Mutating a nanobody against an Rrf2 family transcriptional regulator

The site on this Rrf2 family transcriptional regulator, from an FCB group bacterium, posed a problem of mixed chemistry. Acidic side chains lay near aromatic and aliphatic ones, on a surface built mostly from helices and loops. A binder had to cover the nonpolar patches while giving partners to the polar groups it removed from water. All structures and outcomes described here were computed, and no affinity was measured.

Target sequence: MTKRTLFTREHDYALRIAAYLASFNKDEIISVNELSTKLRISKIFTARIVHKLRIANITGAVQGKYGGVFLKSPAENLSVWDVINAVGTDIKINECLNEHYSCELLFGCKFHHMFHSVEKILIDRLKQEKISNYIFHQIK

Starting nanobody sequence: EVQLVESGGGVVQPGGSLRLSCVASRILVRDHSMAWYRQTPGNQRDWLATIGDDGGIRYADSVKGRFTVSRDNAKNTVYLQMNSLRPEDTALYYCRDRILLYWGQGTLVTVSS

Co-folded model of the target and the binder:
Amino acid sequence: MTKRTLFTREHDYALRIAAYLASFNKDEIISVNELSTKLRISKIFTARIVHKLRIANITGAVQGKYGGVFLKSPAENLSVWDVINAVGTDIKINECLNEHYSCELLFGCKFHHMFHSVEKILIDRLKQEKISNYIFHQIK
Amino acid sequence: EVQLVESGGGVVQPGGSLRLSCVASRILVRDHSMAWYRQTPGNQRDWLATIGDDGGIRYADSVKGRFTVSRDNAKNTVYLQMNSLRPEDTALYYCRDRILLYWGQGTLVTVSS
């Protein structure tokens, strides 16, 4: 029996990347190799996630052999939801909330309204969580 | 435990030079991205320079051309050579390991006539 999770490994890695970058000044450039090594994420997967975060204006980049990335959004204004949404937007808690789902009871359906409300609560809670609260600290 | 011990701070006249040292224990500086920062009272720490485990070196615009970061893997030490020092370079200077995020205790540099 396969367990289902709401958040993917890509979401998890994106959060780690954002939180790590938040540990540095904005003018500090962190290479994809350094991210990959620190966070134990493959270079290819790291590069893909950083690219998605760049499209969402969460990260910036400097090109070249010794180029890298930096956190463009201030960590105190960057929510957990912003990061999750940047790498994957199709988080639904129930099939009836999908845009392509068809249900003859949709108009006036109390279950649809209930699931929509629960989904909004989840998203709003994640919007309240700021990346600045998850910055990496040294471990003794 | 990892320790980073900075030294080489002191009082110097404007235009002078100092070399700061950061001796690491329980990590190999060749395997870690290492960086220098400075801090004045009431302000956050400013990044100055990074020397990466891949040999890449970067500097903040405020010190580029005046400061040089280097490392000696045999002595497990990172250096910051500071030339053409100015009064505004007066600060507490910190070494940092960027992988495990350890800080040194800092060494004070005072640039004064």

Residues are numbered sequentially along each chain, without an antibody numbering scheme. In the starting model, the nanobody's CDR3 lay against target F24, K38 and the C-terminal tail, and formed salt bridges with E28 and E34. CDR2 reached target I29 and Y66, while the framework met the loop containing N25, D27 and E28. Each round was compared with the parent sequence, meaning the best design up to that point. All mutations were in the binder.

1. Where T50S and R58N were made together in CDR2, predicted affinity climbed. Binder T50 had grazed target E28, and the smaller serine grazed I29 instead. N58 did what the arginine had done, packing against target I29 and hydrogen bonding to the backbone of Y66. Elsewhere, binder W47 exchanged its contact with target D27 for one with I29, R96 settled against target F24, and R98 against target I30. Better coverage of these nonpolar residues may explain the gain, although neither mutation could be credited alone. Both were carried forward.

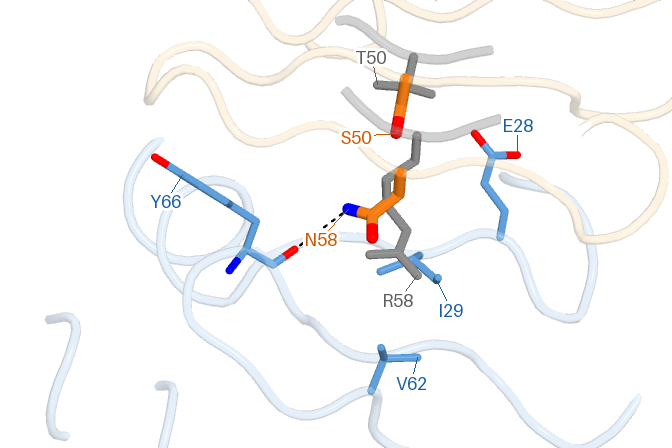
T50S and R58N near target E28, I29, V62 and Y66, with old side chains in gray, new ones in orange and target residues in blue. The close-ups each come from a single predicted structure, whose polar contacts are dashed; the text goes by what most predictions agree on, which may be fewer bonds.

2. The CDR3 pair R96H and R98I is worth a look, because it severely impaired predicted binding. The variant could not be placed on the target with confidence. In the parent sequence, R96 hydrogen bonded to the backbone of target S23, and both arginines lay against F24. R98 also formed the salt bridges with target E28 and E34. Isoleucine cannot pair with carboxylates, and histidine is shorter than arginine and mostly neutral, so the loss of charge and reach was a likely cause. Both mutations were discarded.

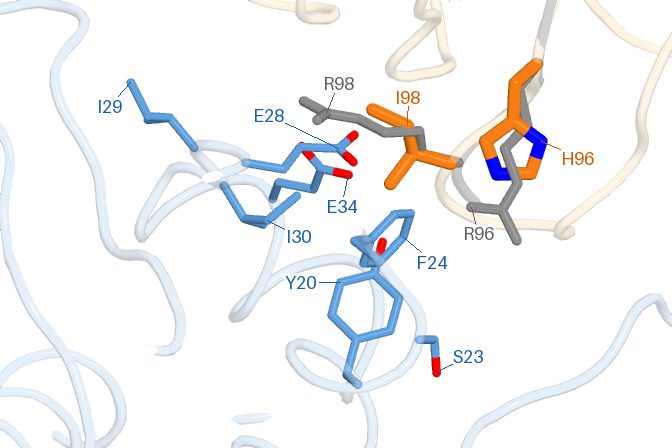
R96H and R98I, laid onto the parent's pose, near target S23, F24, E28 and E34.

3. For S33A in CDR1, with I99L and Y102P in CDR3, the predicted outcome was a large loss of affinity. No reliable pose emerged. Binder S33 had hydrogen bonded to target E34, using a hydroxyl that alanine lacks. I99 had rested on target K38 and bonded to it through its own backbone. Y102 had packed against target Q138 and bonded to the backbone of I139, and proline both removed the ring and constrained the chain. Any of these changes might have contributed, and none was kept.

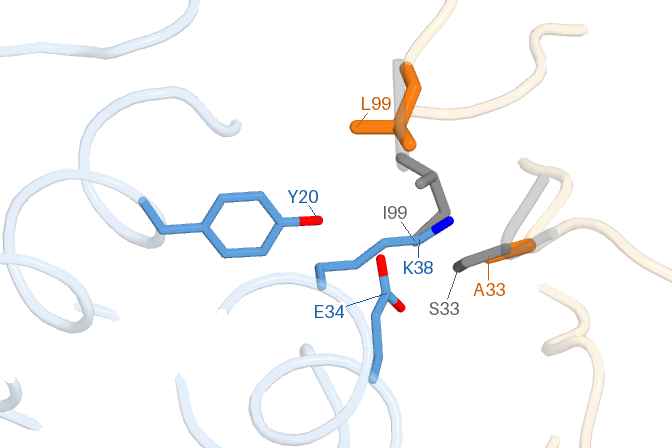
S33A and I99L near target Y20, E34 and K38.

4. Introducing I99L by itself sharply lowered predicted affinity and again left the pose uncertain. This mutation was therefore enough to account for the previous result, though that did not clear its companions. Leucine matches isoleucine in size and hydrophobicity but branches one carbon farther from the backbone. The inference was that shape mattered here, either for fitting against target K38 or for holding CDR3 in position. The parent sequence retained I99.

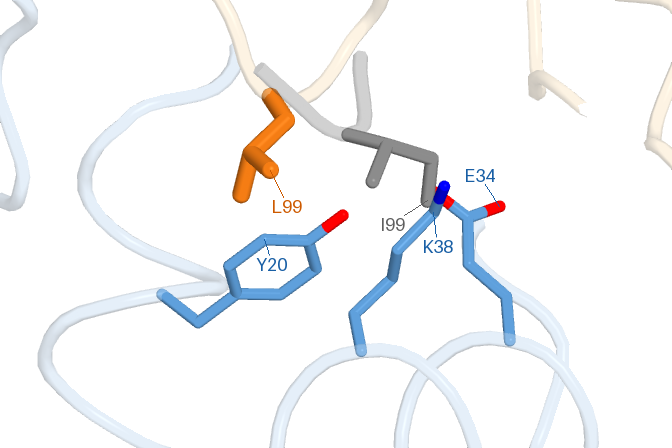
I99L near target Y20, E34 and K38.

5. Where L100D was made in CDR3, predicted affinity fell. The leucine had packed against target I139, and the two residues had shared a backbone hydrogen bond. Aspartate lost both interactions and only brushed target Q138 and I139. Weaker attachment to the tail may have been costly in this sequence, although contacts alone could not establish the cause. The mutation was set aside.

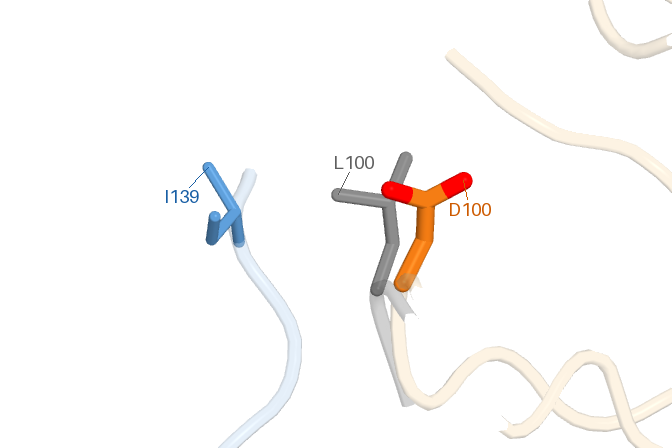
L100D beside target I139.

6. The combination of A35G in CDR1, D54W in CDR2 and Y102H in CDR3 merits attention, because it greatly weakened predicted binding. Binder D54 had only skimmed target S31, N33 and Y66, whereas tryptophan packed against S31 and Y66 and hydrogen bonded to S31. G35 gave up a faint contact with target E28. H102 bonded to target Q138 in place of the I139 backbone. Meanwhile, binder D53 lost its hydrogen bond to target N33, and R96 and R98 lost their packing on target F24 and I30, respectively. The new contacts apparently did not repay these losses, and the parent sequence stood.

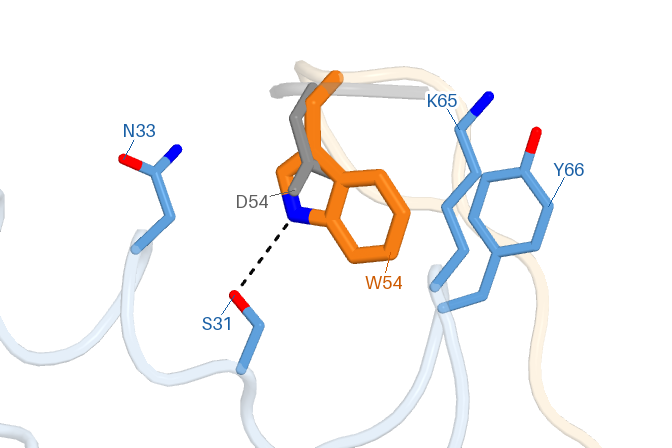
D54W near target S31, N33, K65 and Y66.

7. For G56W in CDR2 together with Y102P, the prediction was a steep drop in affinity. The model found no dependable binding position. Binder G56 had sat at the edge of target Y66, where an indole ring might have been crowded. Glycine also permits backbone angles that other residues resist. Since proline again replaced the tyrosine that met the target's tail, the effects could not be separated. Neither mutation was retained.

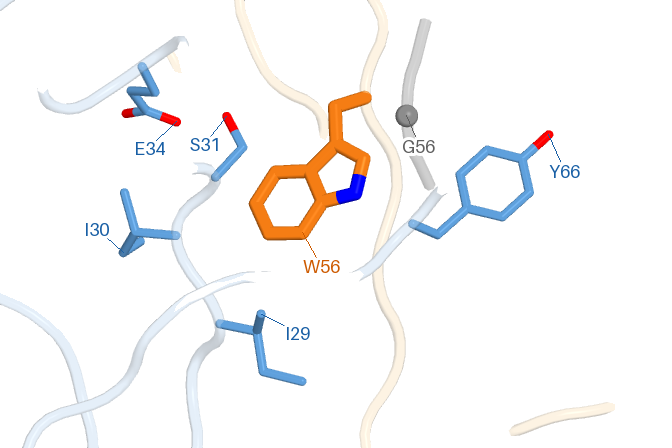
G56W near target I29, I30, S31, E34 and Y66.

8. Introducing D54V, R98K and L101R greatly lowered predicted affinity, with no trustworthy pose. Lysine preserved the charge at binder position 98 but lacked the broad guanidinium group that suited the pairing with target E28 and E34. L101R put a charge where CDR3 had packed against target F24, F136 and H137, a largely aromatic patch. D54V replaced a residue with only marginal contacts. The CDR3 mutations were the more plausible causes, but this remained an inference, and all three were dropped.

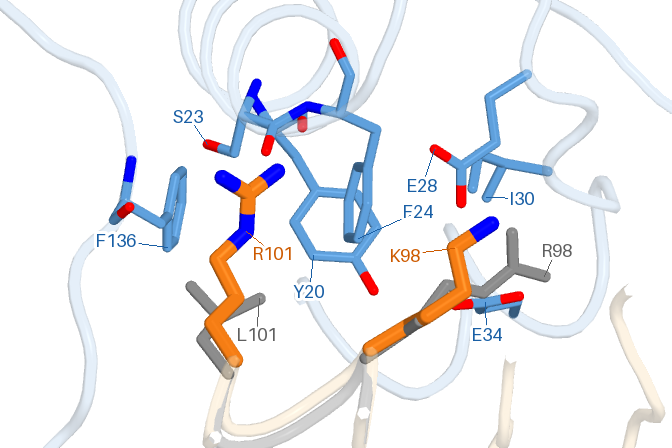
R98K and L101R, laid onto the parent's pose, near target F24, E28, E34 and F136.

9. Where D53N, N58R and L100F were combined, predicted affinity rose. In CDR2, D53 had hydrogen bonded to target N33, and asparagine bonded to both N33 and T37. An amide can donate as well as accept hydrogen bonds, and it removed a negative charge near target E34. The restored R58 packed on target I29 without bonding to Y66, while F100 kept leucine's interactions with target I139. Binder W47 shifted from target I29 back to D27, and R98 lost a bond to the I29 backbone. D53N offered the clearest chemical explanation but was not tested alone. This variant became the parent sequence.

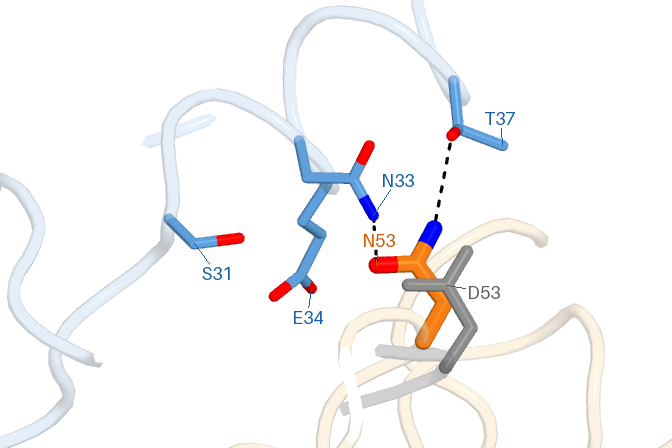
D53N near target S31, N33, E34 and T37.

10. D54S with L101Q is instructive, because the pair badly impaired predicted binding. The variant's placement was unresolved. In this parent sequence, binder D54 packed against target Y66, and L101 against target S23, F24, F136, H137 and Q138. Glutamine, like arginine earlier, brought a polar group to a patch that appeared to suit hydrocarbon. Position 54 had changed on both occasions, however, so the case for leucine was suggestive only. Both mutations were rejected.

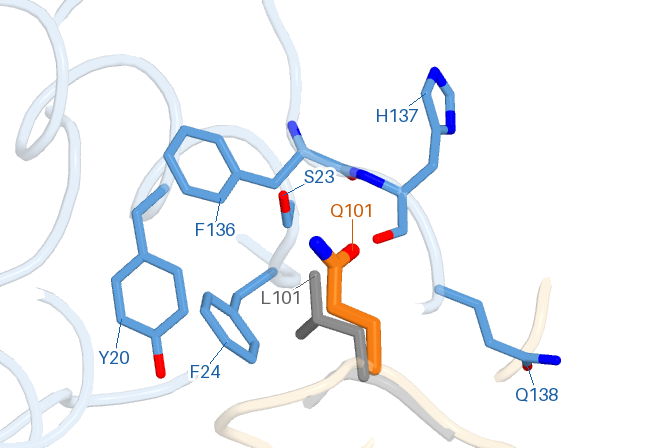
L101Q, laid onto the parent's pose, near target S23, F24, F136, H137 and Q138.

11. For G56P, I99F and F100Y, the computed outcome was a major loss of affinity. Again there was no credible pose. Proline restricted CDR2 beside target Y66, and tyrosine added a hydroxyl to the ring that had packed on target I139. Phenylalanine replaced the isoleucine lying against target T37 and K38. The earlier sensitivity of position 99 made I99F a suspect without proving it responsible. The parent sequence was unchanged.

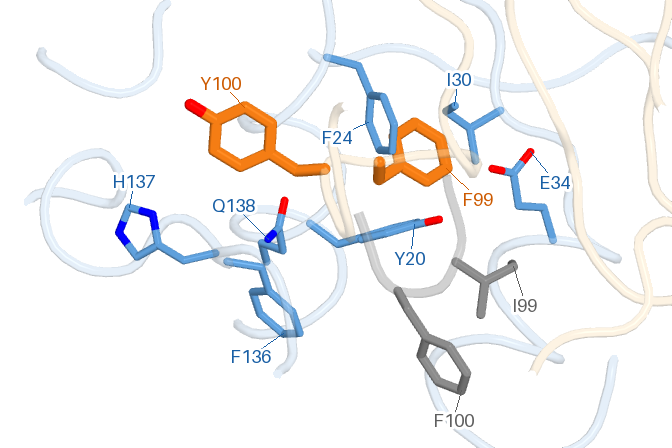
I99F and F100Y, laid onto the parent's pose, near target Y20, F24, E34 and Q138.

12. Introducing F100D raised predicted affinity. Aspartate gave up the packing and backbone hydrogen bond with target I139 and came into slight contact with target K38, while binder L101 gained packing against target Y20. Attraction to the lysine was conceivable, but no salt bridge was seen. The same residue had been unfavorable in round 5, when it replaced leucine and positions 53 and 58 differed. Its effect therefore seemed to depend on context, and the contacts did not fully explain the reversal. D100 was carried forward.

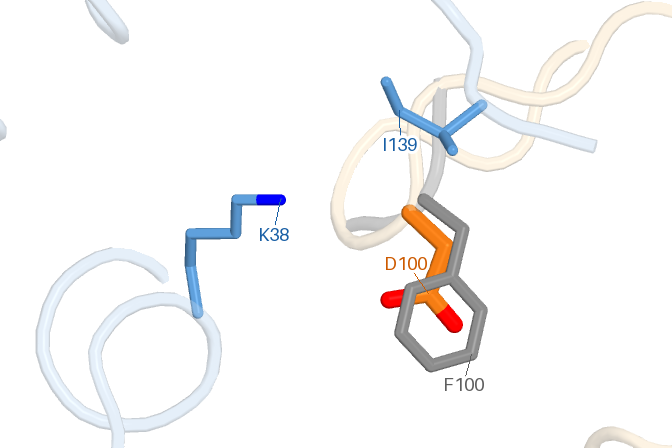
F100D near target K38 and I139.

13. Where D31L in CDR1 accompanied R58W, predicted affinity declined. Leucine lost the aspartate's glancing contact with target T37. Tryptophan kept the packing on target I29, extended it to Y66 and hydrogen bonded to the Y66 backbone. Binder D54 gained contact with target N33, and L101 traded target Y20 for H137. These mostly added contacts did not readily explain the decline, though the loss of Y20 packing might have contributed. Neither mutation was kept.

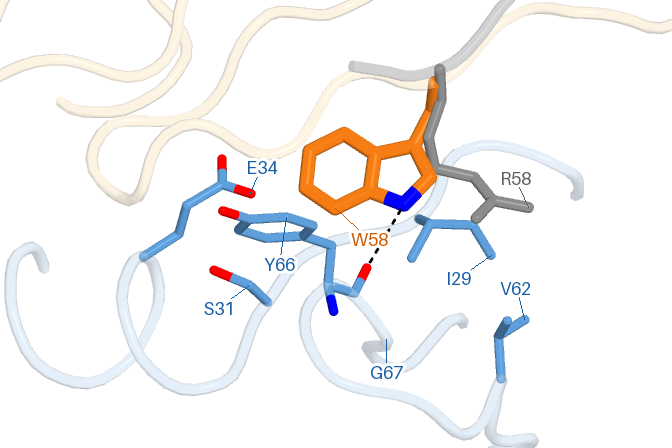
R58W near target I29, V62, Y66 and G67.

14. I99W deserves study, because it strongly impaired predicted binding. Tryptophan still packed on target T37 and K38 and kept the backbone bond to K38, but it lost isoleucine's packing on E34. Binder S33 also lost packing on target E34, W47 left target D27, and N53 lost its bond to target N33. Binder R58 gained packing on target Y66 and bonds to the backbones of Y66 and G67. The pattern suggested that the ring had shifted the nanobody, consistent with a need for isoleucine's shape. I99 stayed.

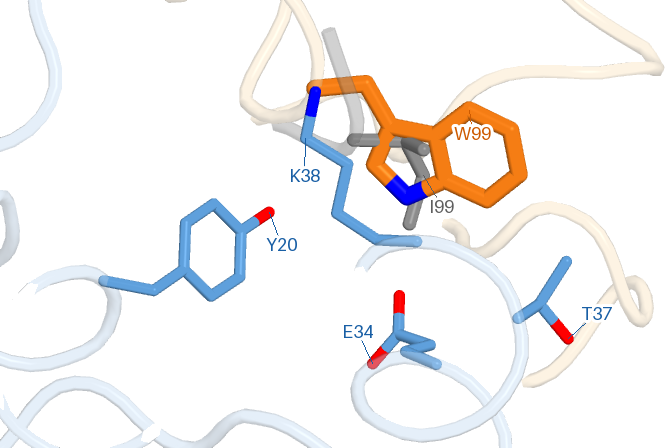
I99W near target Y20, E34, T37 and K38.

15. For Y102V, the predicted outcome was essentially no change in affinity. In this parent sequence, the tyrosine packed against target Q138 but no longer bonded to I139, and valine made no persistent contact. The ring thus appeared to contribute little in this background, so the earlier losses involving position 102 were weak evidence that tyrosine was needed. The parent sequence was retained.

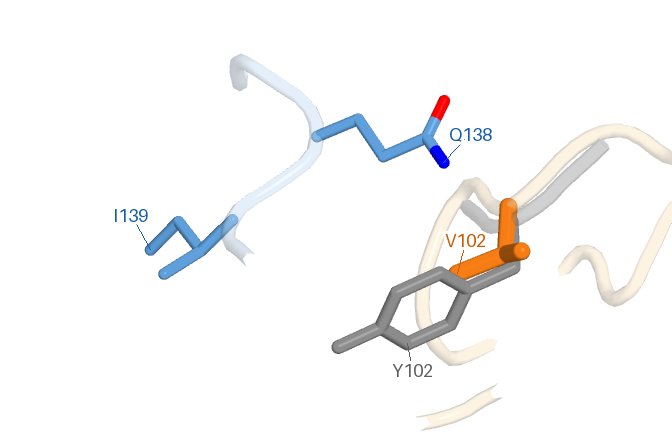
Y102V near target Q138 and I139.

The best design came from round 12. It differed from the start by T50S, D53N and L100D, with position 58 back at arginine. Its predicted binding was far better than that of the starting nanobody, and its interface was modelled with confidence.

Final nanobody sequence: EVQLVESGGGVVQPGGSLRLSCVASRILVRDHSMAWYRQTPGNQRDWLASIGNDGGIRYADSVKGRFTVSRDNAKNTVYLQMNSLRPEDTALYYCRDRIDLYWGQGTLVTVSS

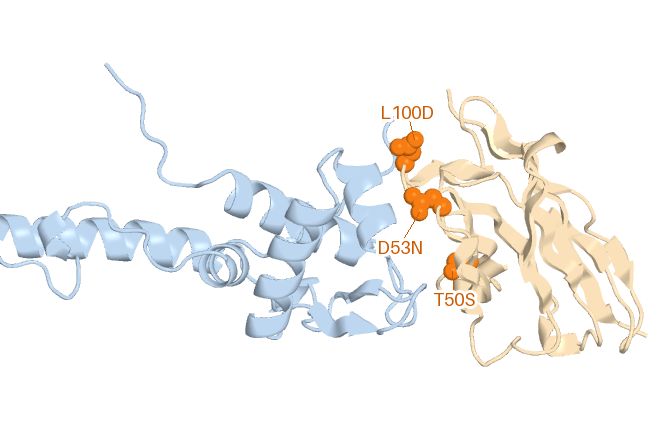
The whole final complex, with the target in pale blue, the binder in pale orange and side chains that differ from the start as orange spheres.

The predictions favored a binder centered on CDR3. The firmest preference was for isoleucine at binder position 99, against target E34, T37 and K38. Evidence from combined mutations also supported arginine at 98 for target E28 and E34, arginine at 96 for target S23 and F24, and nonpolar leucine at 101 for target Y20, F24 and F136. Small polar side chains suited the neighboring helix, with binder S33 bonding to target E34 and N53 to target N33 and T37. Framework Y37, R45 and W47 held the target loop from N25 to E28, and W103 bonded to target Q138, though none of these was varied. Position 102 tolerated valine, and aspartate at 100 was favored only in the later background. The predictions argued against reshaping position 99 and, less directly, against replacing the CDR3 arginines, making position 101 polar, replacing G56, or adding tryptophan to CDR2 merely to gain contacts.